# A Minibinder for a Pleckstrin Homology Domain-Containing Protein

A phenylalanine, flat and aromatic, sits in a helix of the target, a bacterial pleckstrin homology domain-containing protein from Sulfolobaceae. The sequence studied may be only one domain of that protein. Its partner was a helical minibinder of 86 residues.

Target sequence: MVQICIKGDNLIIKLKGFEKVVALKGSLKIPFNCVGRVAYVKDLDDTEKEQIYPKMRLGGLSIGEILYGGFTTSLGLAFFATKKLERSIVIYIKCSFPYKIVVIEVSDSETLSELEKKLKNSDSSD

Starting binder: SNYFIAKLLAAAGDPEKLVKAIMQTIDNIPEDEKNKKFKKKLKKAIKKIVEKMAENEDDEEAEEKVFKEFTEYIQQIVKDYAKENQ

This is the structural model for those sequences.
């Protein structure tokens, strides 16, 4: 599972141990003002689930439901780090960033609430 | 065949290169009965190491042991495949 944290103006996604190896990537650094919607994949409707479903693997690993690395989706380029989509969160990116979405299985069950609070505080500053 | 065997053997000892070589082999090796069996073994091995590494998260000694066992298992799969193709 991956770790997420906020450092300065960035959302940091860190892969641990062998996840770095199979993803061919150790971390992502996303400007926090680029972070849009954050949701649990299990809470998405069928159309939204299809939009984030991985199509072509660009690098990394795809075996069954195990997905690590860069993929195409109908929304554009995506980064995946998960063993099962139903346990994942999706982060939508609203800037010109290499990825349009990031789909990860996080180790902390409070992650979505924490991110939503930070996003609301950011937006309130106008 | 010899290309994929050489790539897998050359990547031994480097986790990133080994995983990359395995996925390239799975994606690109021509389809025949022996190669289908070879691909299936490689897929099972990758799936197993991902699961075993998750069980040993933050234990560097255990991760090192798991990777060593995985490398040895991949080398055996490659050796068996090479015999069948020679």
């Amino acid at each position: 599972m991956v770790q997420i944290c906020i450092k300065g103006d960035n959302l940091i996604i860190k892969l641990k141990g062998f996840e770095k190896v199979v993803a061919l990537k150790g971390s992502l650094k996303i400007p926090f003002n680029c972070v849009g919607r954050v949701a649990y994949v299990k809470d998405l409707d069928d159309t939204e689930k299809e939009q984030i479903y991985p199509k072509m693997r660009l690098g990394g690993l795809s075996i069954g439901e195990i997905l690590y690395g860069g993929f195409t989706t109908s929304l554009g380029l995506a980064f995946f780090a998960t063993k099962k989509l139903e346990r994942s969160i999706v982060i939508y990116i609203k800037c010109s960033f290499p990825y349009k979405i990031v789909v990860i299985e996080v180790s902390d069950s409070e992650t979505l609430s924490e991110l939503e609070k930070k996003l609301k505080n950011s937006d309130s500053s106008d | 065949s010899n290309y994929f065997i050489a790539k897998l053997l050359a990547a031994a000892g480097d986790p990133e290169k080994l995983v990359k070589a395995i996925m390239q082999t799975i994606d690109n090796i021509p389809e025949d009965e022996k190669n289908k069996k070879f691909k299936k073994k490689l897929k099972k091995a990758i799936k197993k190491i991902v699961e075993k590494m998750a069980e040993n998260e933050d234990d560097e000694e255990a991760e090192e042991k798991v990777f060593k066992e995985f490398t040895e298992y991949i080398q055996q799969i490659v050796k068996d495949y090479a015999k069948e193709n020679q």

All structures and binding outcomes here were computed, not measured. In each round a script mutated the working design, the best binder so far, and the variant was compared with it. Mutated residues always belong to the binder, and target residues are identified as such.

## Round 1

V19→A shortened a side chain in helix 2. The starting design had no reliable placement on the target, so the valine had no known partner.

The mutant's predicted binding was diminished. It too lacked a dependable pose, leaving no contacts to explain the loss.

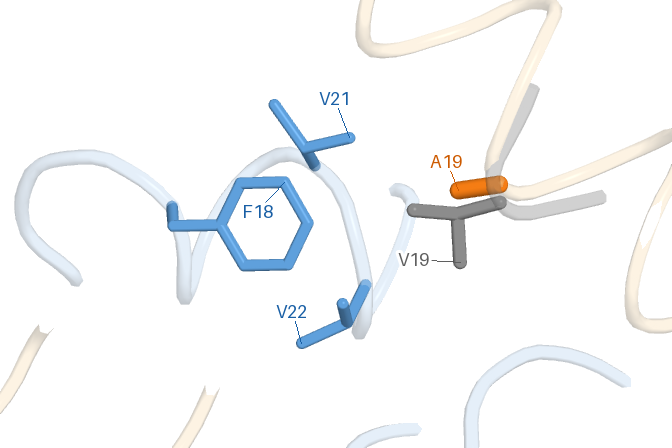
V19→A near target F18, V21 and V22, with the old side chain gray, the new one orange and target residues blue. In every panel, a dashed line is a polar contact in that particular model; the text counts only contacts that most of the models share.

## Round 2

P15→F + E16→M in helix 2 came with E63→A + F67→Y in helix 4. None of the old residues had an established contact.

The computed affinity trailed that of the starting design. The variant had traded two charges for nonpolar groups but still found no settled position.

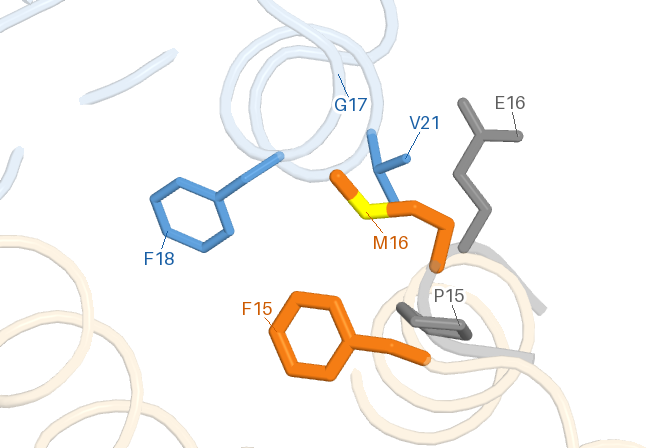
E16→M and P15→F near target G17, F18 and V21, with the old binder laid onto the new pose.

## Round 3

K43→L + I49→F + V50→L made helix 3 more hydrophobic, again at positions without known partners.

The prediction was reduced binding. Placement remained uncertain, so the cause could not be traced.

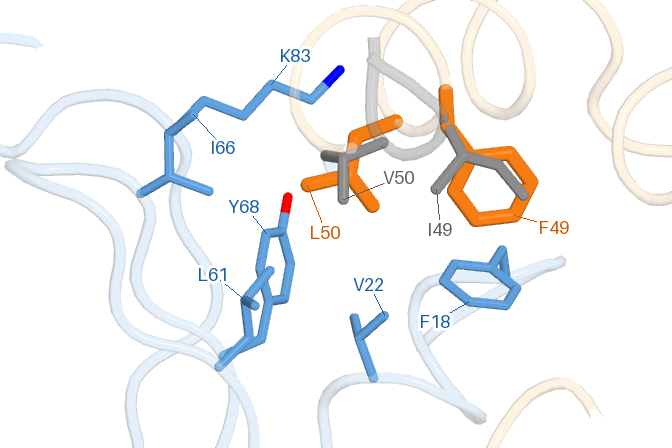
V50→L and I49→F near target F18, V22, L61 and Y68.

## Round 4

I46→L + E51→D in helix 3 joined E84→D in helix 4. No contacts could be assigned to the original residues.

The predicted outcome was essentially no change in affinity. These conservative swaps produced no credible pose, and the starting design stayed.

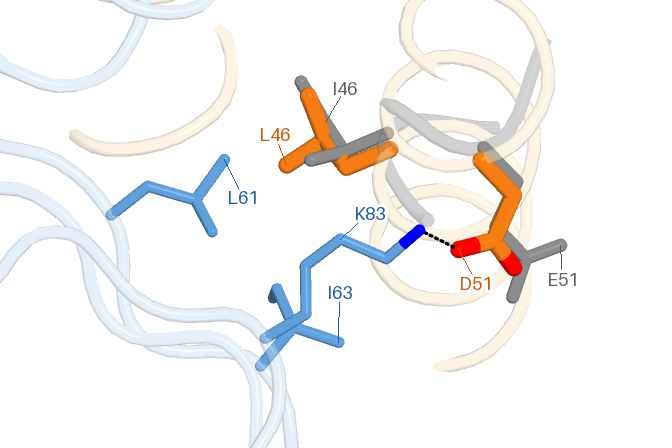
I46→L and E51→D near target L61, I63 and K83.

## Round 5

I46→L + K47→R + A54→D altered helix 3, and E63→H altered helix 4. The old residues likewise had no defined partners.

Modelled binding was enhanced, and the mutant became the working design. A reliable pose emerged, with L46 against target L61 and I63, R47 against target I66, and H63 against target G17. D54 formed a hydrogen bond to the backbone of target M1 and a salt bridge with target K83, despite the nearby like charge of target E19.

Hydrophobic packing combined with a directional polar anchor may have fixed the orientation. No mutation was isolated, though I46→L had brought no gain in its round 4 combination.

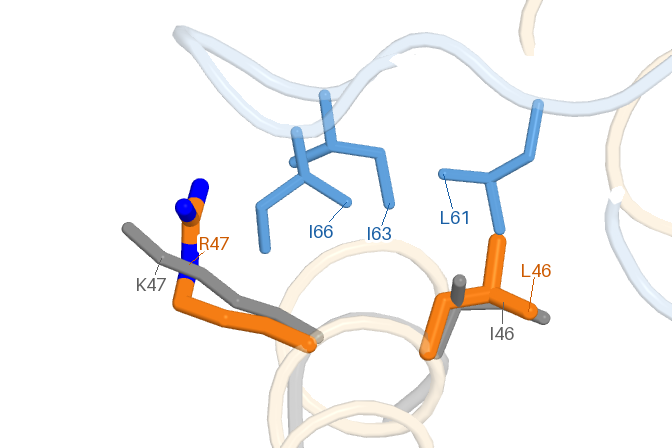
I46→L and K47→R near target L61, I63 and I66.

## Round 6

M53→G removed a helix 3 side chain that had rested on target F18.

The predicted affinity exceeded that of the working design, and the glycine was kept. G53 made no lasting contact, but binder V50 now reached target V22. Glycine usually destabilizes a helix, yet here the space it freed may have let the surfaces seat more closely.

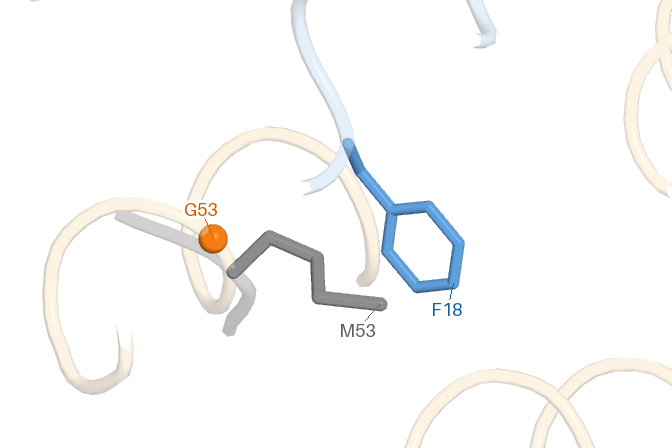
M53→G beside target F18.

## Round 7

E33→P replaced a helix 3 glutamate that had no persistent partner on the target.

The mutation did little to predicted binding and was not kept. The proline also stayed clear of the target, which probably explains the indifference, although binder V50 lost touch with target I66.

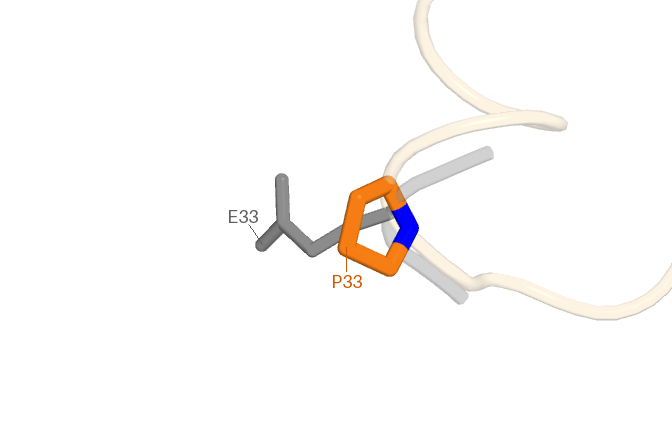
E33→P, with no target residue close enough to be drawn.

## Round 8

This round combined V19→T + D54→K + E57→A + F67→Y. V19 had touched target V22, and F67 target F18. D54 had bonded to target M1 and K83, while E57, in a loop, had formed a salt bridge with target K16.

The predicted outcome was a large loss of affinity, and no reliable pose survived. Removing both acids, and setting a lysine opposite target K83, plausibly undid the charge pairing, though the other mutations may have contributed.

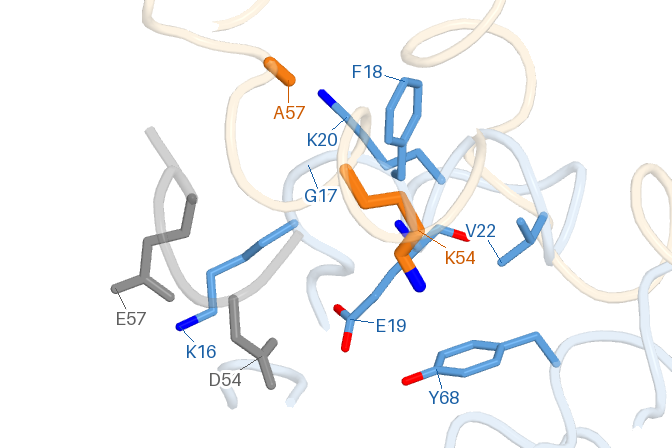
D54→K and E57→A near target K16, E19 and Y68, with the variant laid onto the earlier pose.

## Round 9

K48→D + V50→L + F67→E changed helices 3 and 4. K48 had no regular partner, V50 had touched target V22, I66, Y68 and K83, and F67 had lain against target F18.

The mutant's computed binding was enhanced, and all three mutations were carried forward. L50 now met target F18, E19 and V22, E67 still touched target F18, and D48 remained free. Helix 2 rearranged its contacts: P15 met target F18, and V19 and K20 met target V21, while its earlier contacts with target V22 through V19 and target L24 through E16 lapsed.

The longer leucine may have fitted the target helix better. It was not isolated, however, and had also been part of the weaker prediction in round 3.

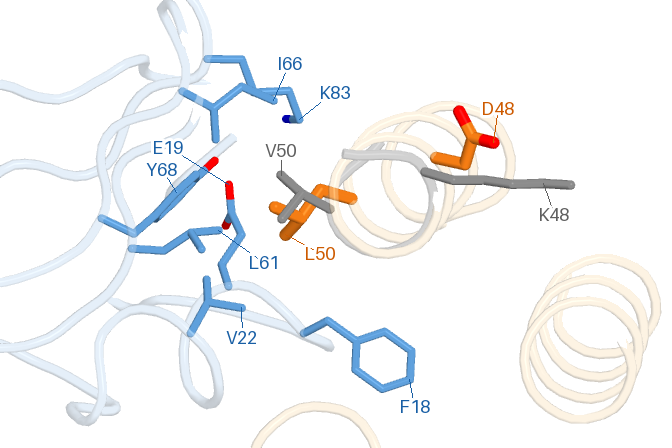
V50→L and K48→D, with target F18, E19, V22 and Y68.

## Round 10

V19→I added a carbon to a residue lying against target F18 and V21.

The modelled affinity roughly equalled that of the working design, so valine stayed. Isoleucine kept the same partners, while binder H63 took over from P15 against target F18. The extra bulk was apparently tolerated without adding anything useful.

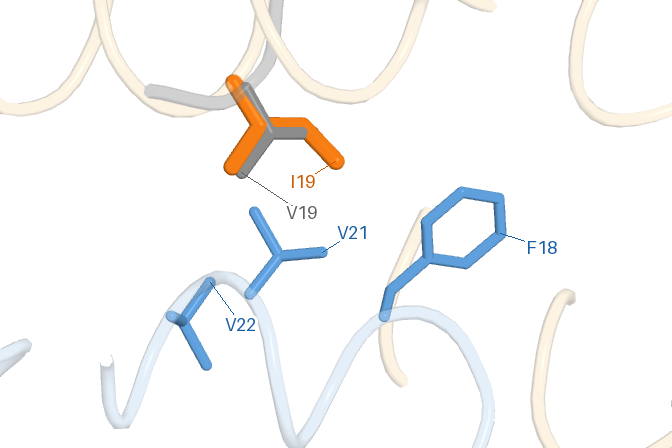
V19→I near target F18, V21 and V22.

## Round 11

The next set was M23→F + K43→A + R47→W + E51→Y. M23 had touched target V22 and G60, K43 target I63, and R47 target I66. E51 had only grazed target I66 and K83.

The prediction was sharply reduced binding, with no trustworthy placement. Three rigid aromatic side chains may have crowded surfaces that flexible chains had followed easily.

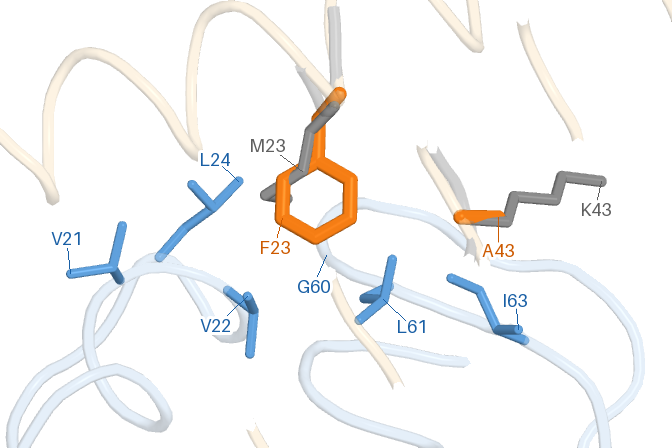
M23→F and K43→A near target V22, G60 and I63, with the variant laid onto the earlier pose.

## Round 12

L50→D exchanged the leucine nestled against target F18, E19 and V22 for a short acid.

The predicted outcome was a severe loss of affinity, and the pose became uncertain. Aspartate would shed hydrophobic packing, be costly to strip of water, and face the like charge of target E19. Made alone, this mutation argued strongly for a nonpolar residue here.

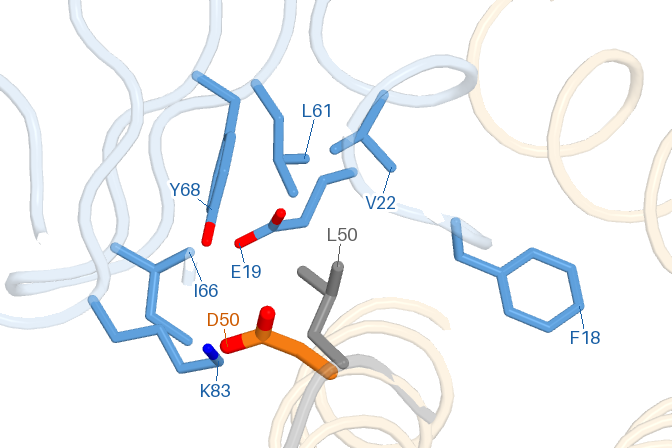
L50→D near target F18, E19 and V22, with the variant laid onto the earlier pose.

## Round 13

I49→F put an aromatic ring on helix 3 where isoleucine had touched target F18.

The mutant's predicted binding was greatly diminished. F49 still touched target F18, but binder L46 shifted from target I63 to L61, and L50 lost target E19. The ring may have nudged the helix out of register, although these modest shifts hardly explain so large a loss.

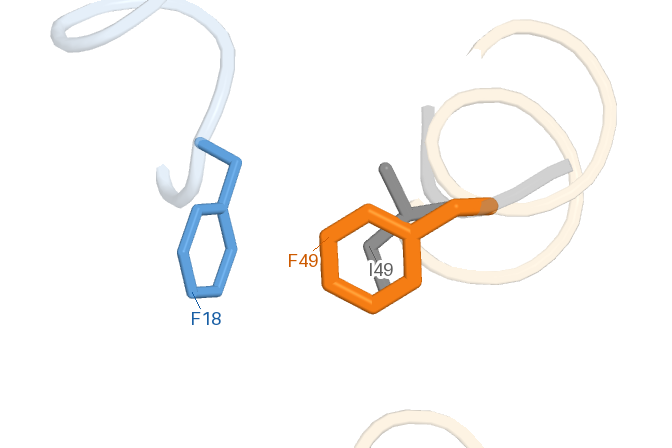
I49→F beside target F18.

## Round 14

L46→M + E51→D + D54→E adjusted side-chain lengths along helix 3. L46 had touched target I63, E51 had brushed target I66 and K83, and D54 had bonded to target M1 and K83.

The computed affinity trailed that of the working design. Yet M46 reached target L61 as well as I63, D51 gained a salt bridge with target K83, and E54 retained the polar bonds of the aspartate. The cost may have lain in helix 2, which found other partners but lost the contacts of V19 and K20 with target V21 and of P15 with target F18.

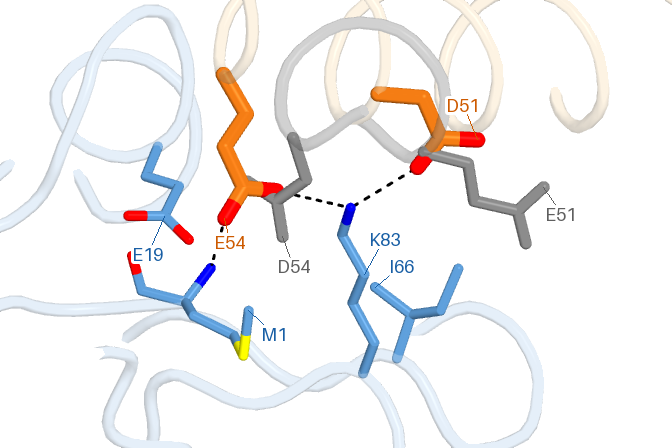
D54→E and E51→D near target M1, E19, I66 and K83.

## Round 15

I49→L moved a branch point in the side chain adjoining target F18.

The prediction was enhanced binding, and leucine entered the working design. L49 kept the same partner, while binder L50 added target Y68 and D54 packed against target M1. Leucine suits a helix better than isoleucine and is smaller than phenylalanine, so it may have let helix 3 settle more snugly.

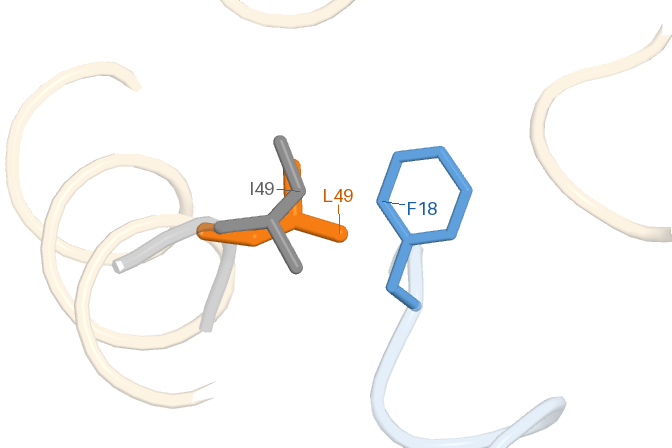
I49→L beside target F18.

## Round 16

M23→G + L46→V + E57→Y + E67→V touched several parts of the interface. M23 had covered target V22, G60 and L61, L46 had met target I63, E57 had paired with target K16, and E67 had rested on target F18.

The predicted outcome was a steep loss of affinity, without a dependable pose. Shrinking two hydrophobic residues while removing a salt bridge probably left too little to hold the binder.

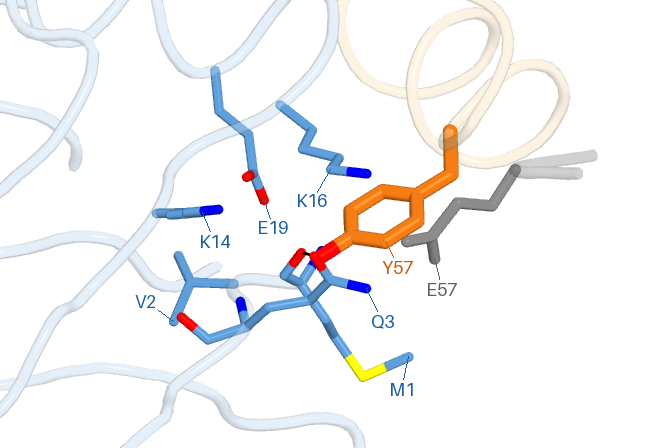
E57→Y near target Q3, K14, K16 and E19.

## Round 17

This round applied E16→S + L49→G + E57→V + E67→R. Binder E16 had touched target V21, L49 and E67 had flanked target F18, and E57 had formed its salt bridge with target K16.

Modelled binding of the mutant was much diminished. S16 only skimmed target V21 and L24, G49 scarcely reached target F18, and R67 moved to target V21. V57 touched target K16 but could not pair with its charge. Binder P15 and V19 also left target F18, so uncovering that ring and losing the salt bridge were both likely costs.

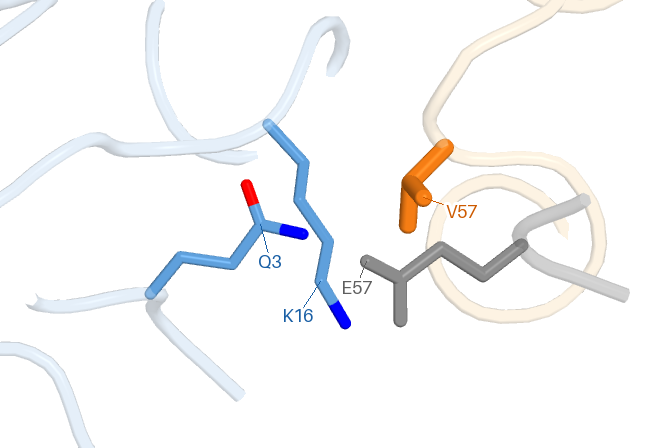
E57→V near target Q3 and K16.

## Round 18

K20→L + K52→A + D58→G removed three charges. Binder K20 had leaned on target V21, whereas K52 in helix 3 and D58 in the loop had no lasting partners.

The predicted affinity exceeded that of the working design, and the set was adopted. L20 touched target V21, while A52 and G58 made no stable contact. Leucine plausibly suited the valine better than lysine had, but the unchanged contacts could not show which mutation helped.

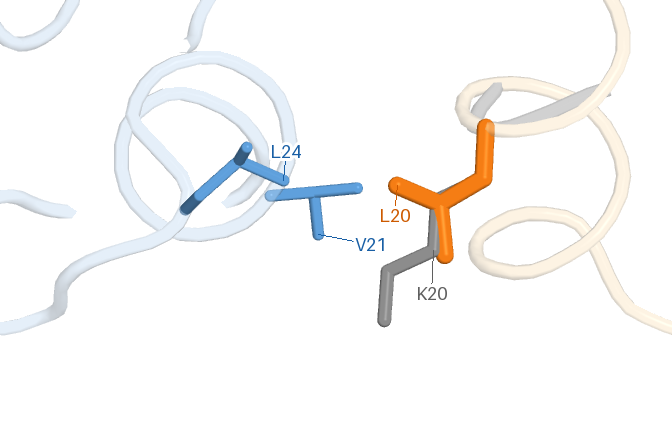
K20→L near target V21 and L24.

## Round 19

M23→K + L46→F + L49→Y + E51→N altered helices 2 and 3. M23 had lain across target V22, G60 and L61, L46 against target I63, L49 against target F18, and E51 against target K83.

The prediction was greatly reduced binding, with no secure placement. A charge on the hydrophobic patch and two bulky rings were all plausible causes, and the ring at position 49 recalled round 13.

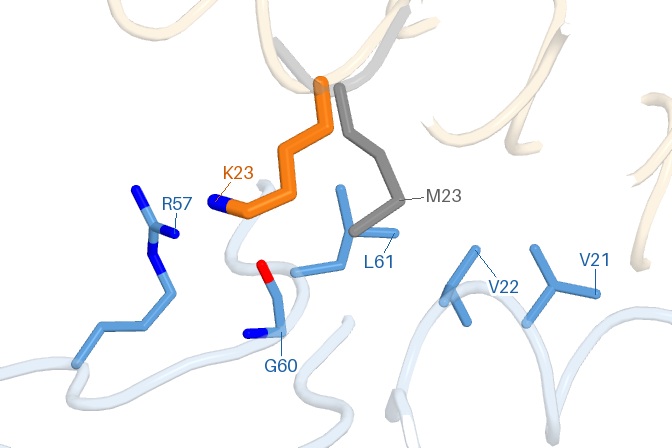
M23→K near target V22, R57, G60 and L61, with the variant laid onto the earlier pose.

## The resulting design

The best design was that of round 18, which accumulated the mutations of rounds 5, 6, 9, 15 and 18. Its predicted binding was far better than that of the start, and its modelled interface was well defined.

Final binder: SNYFIAKLLAAAGDPEKLVLAIMQTIDNIPEDEKNKKFKKKLKKALRDLLEAGDENEGDEEAHEKVEKEFTEYIQQIVKDYAKENQ

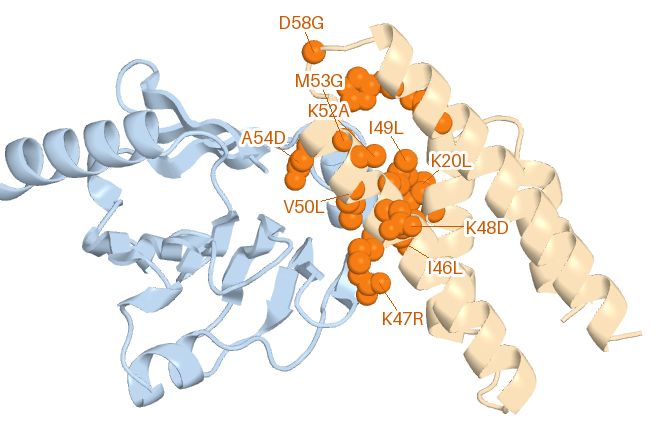
The final complex, with the target pale blue, the binder pale orange and side chains that differ from the start as orange spheres.

## What the target asked of a binder

The predictions favored aliphatic packing around target F18, V21 and V22. Leucine was preferred at binder position 49 and glycine over methionine at 53, while L50 could not be traded for aspartate. These preferences came from single mutations and were the best supported. P15, V19 and L20 completed the patch, helped by contacts from E16 and E67, and isoleucine served equally well at 19.

Beside this patch, binder M23 covered target V22, G60 and L61, K43 and L46 met target I63, and R47 met target I66. The models favored keeping these nonpolar or long, flexible side chains, though they were only changed in groups. Acids supplied the charge pairing: binder D27 with target R57, E57 with target K16, and D54 with target K83, along with its hydrogen bond to the target M1 backbone.

The predictions argued most clearly against an acid at binder position 50 and an aromatic ring at 49. With less certainty, they disfavored replacing M23, crowding helix 3 with rings, or giving up the acids at 54 and 57.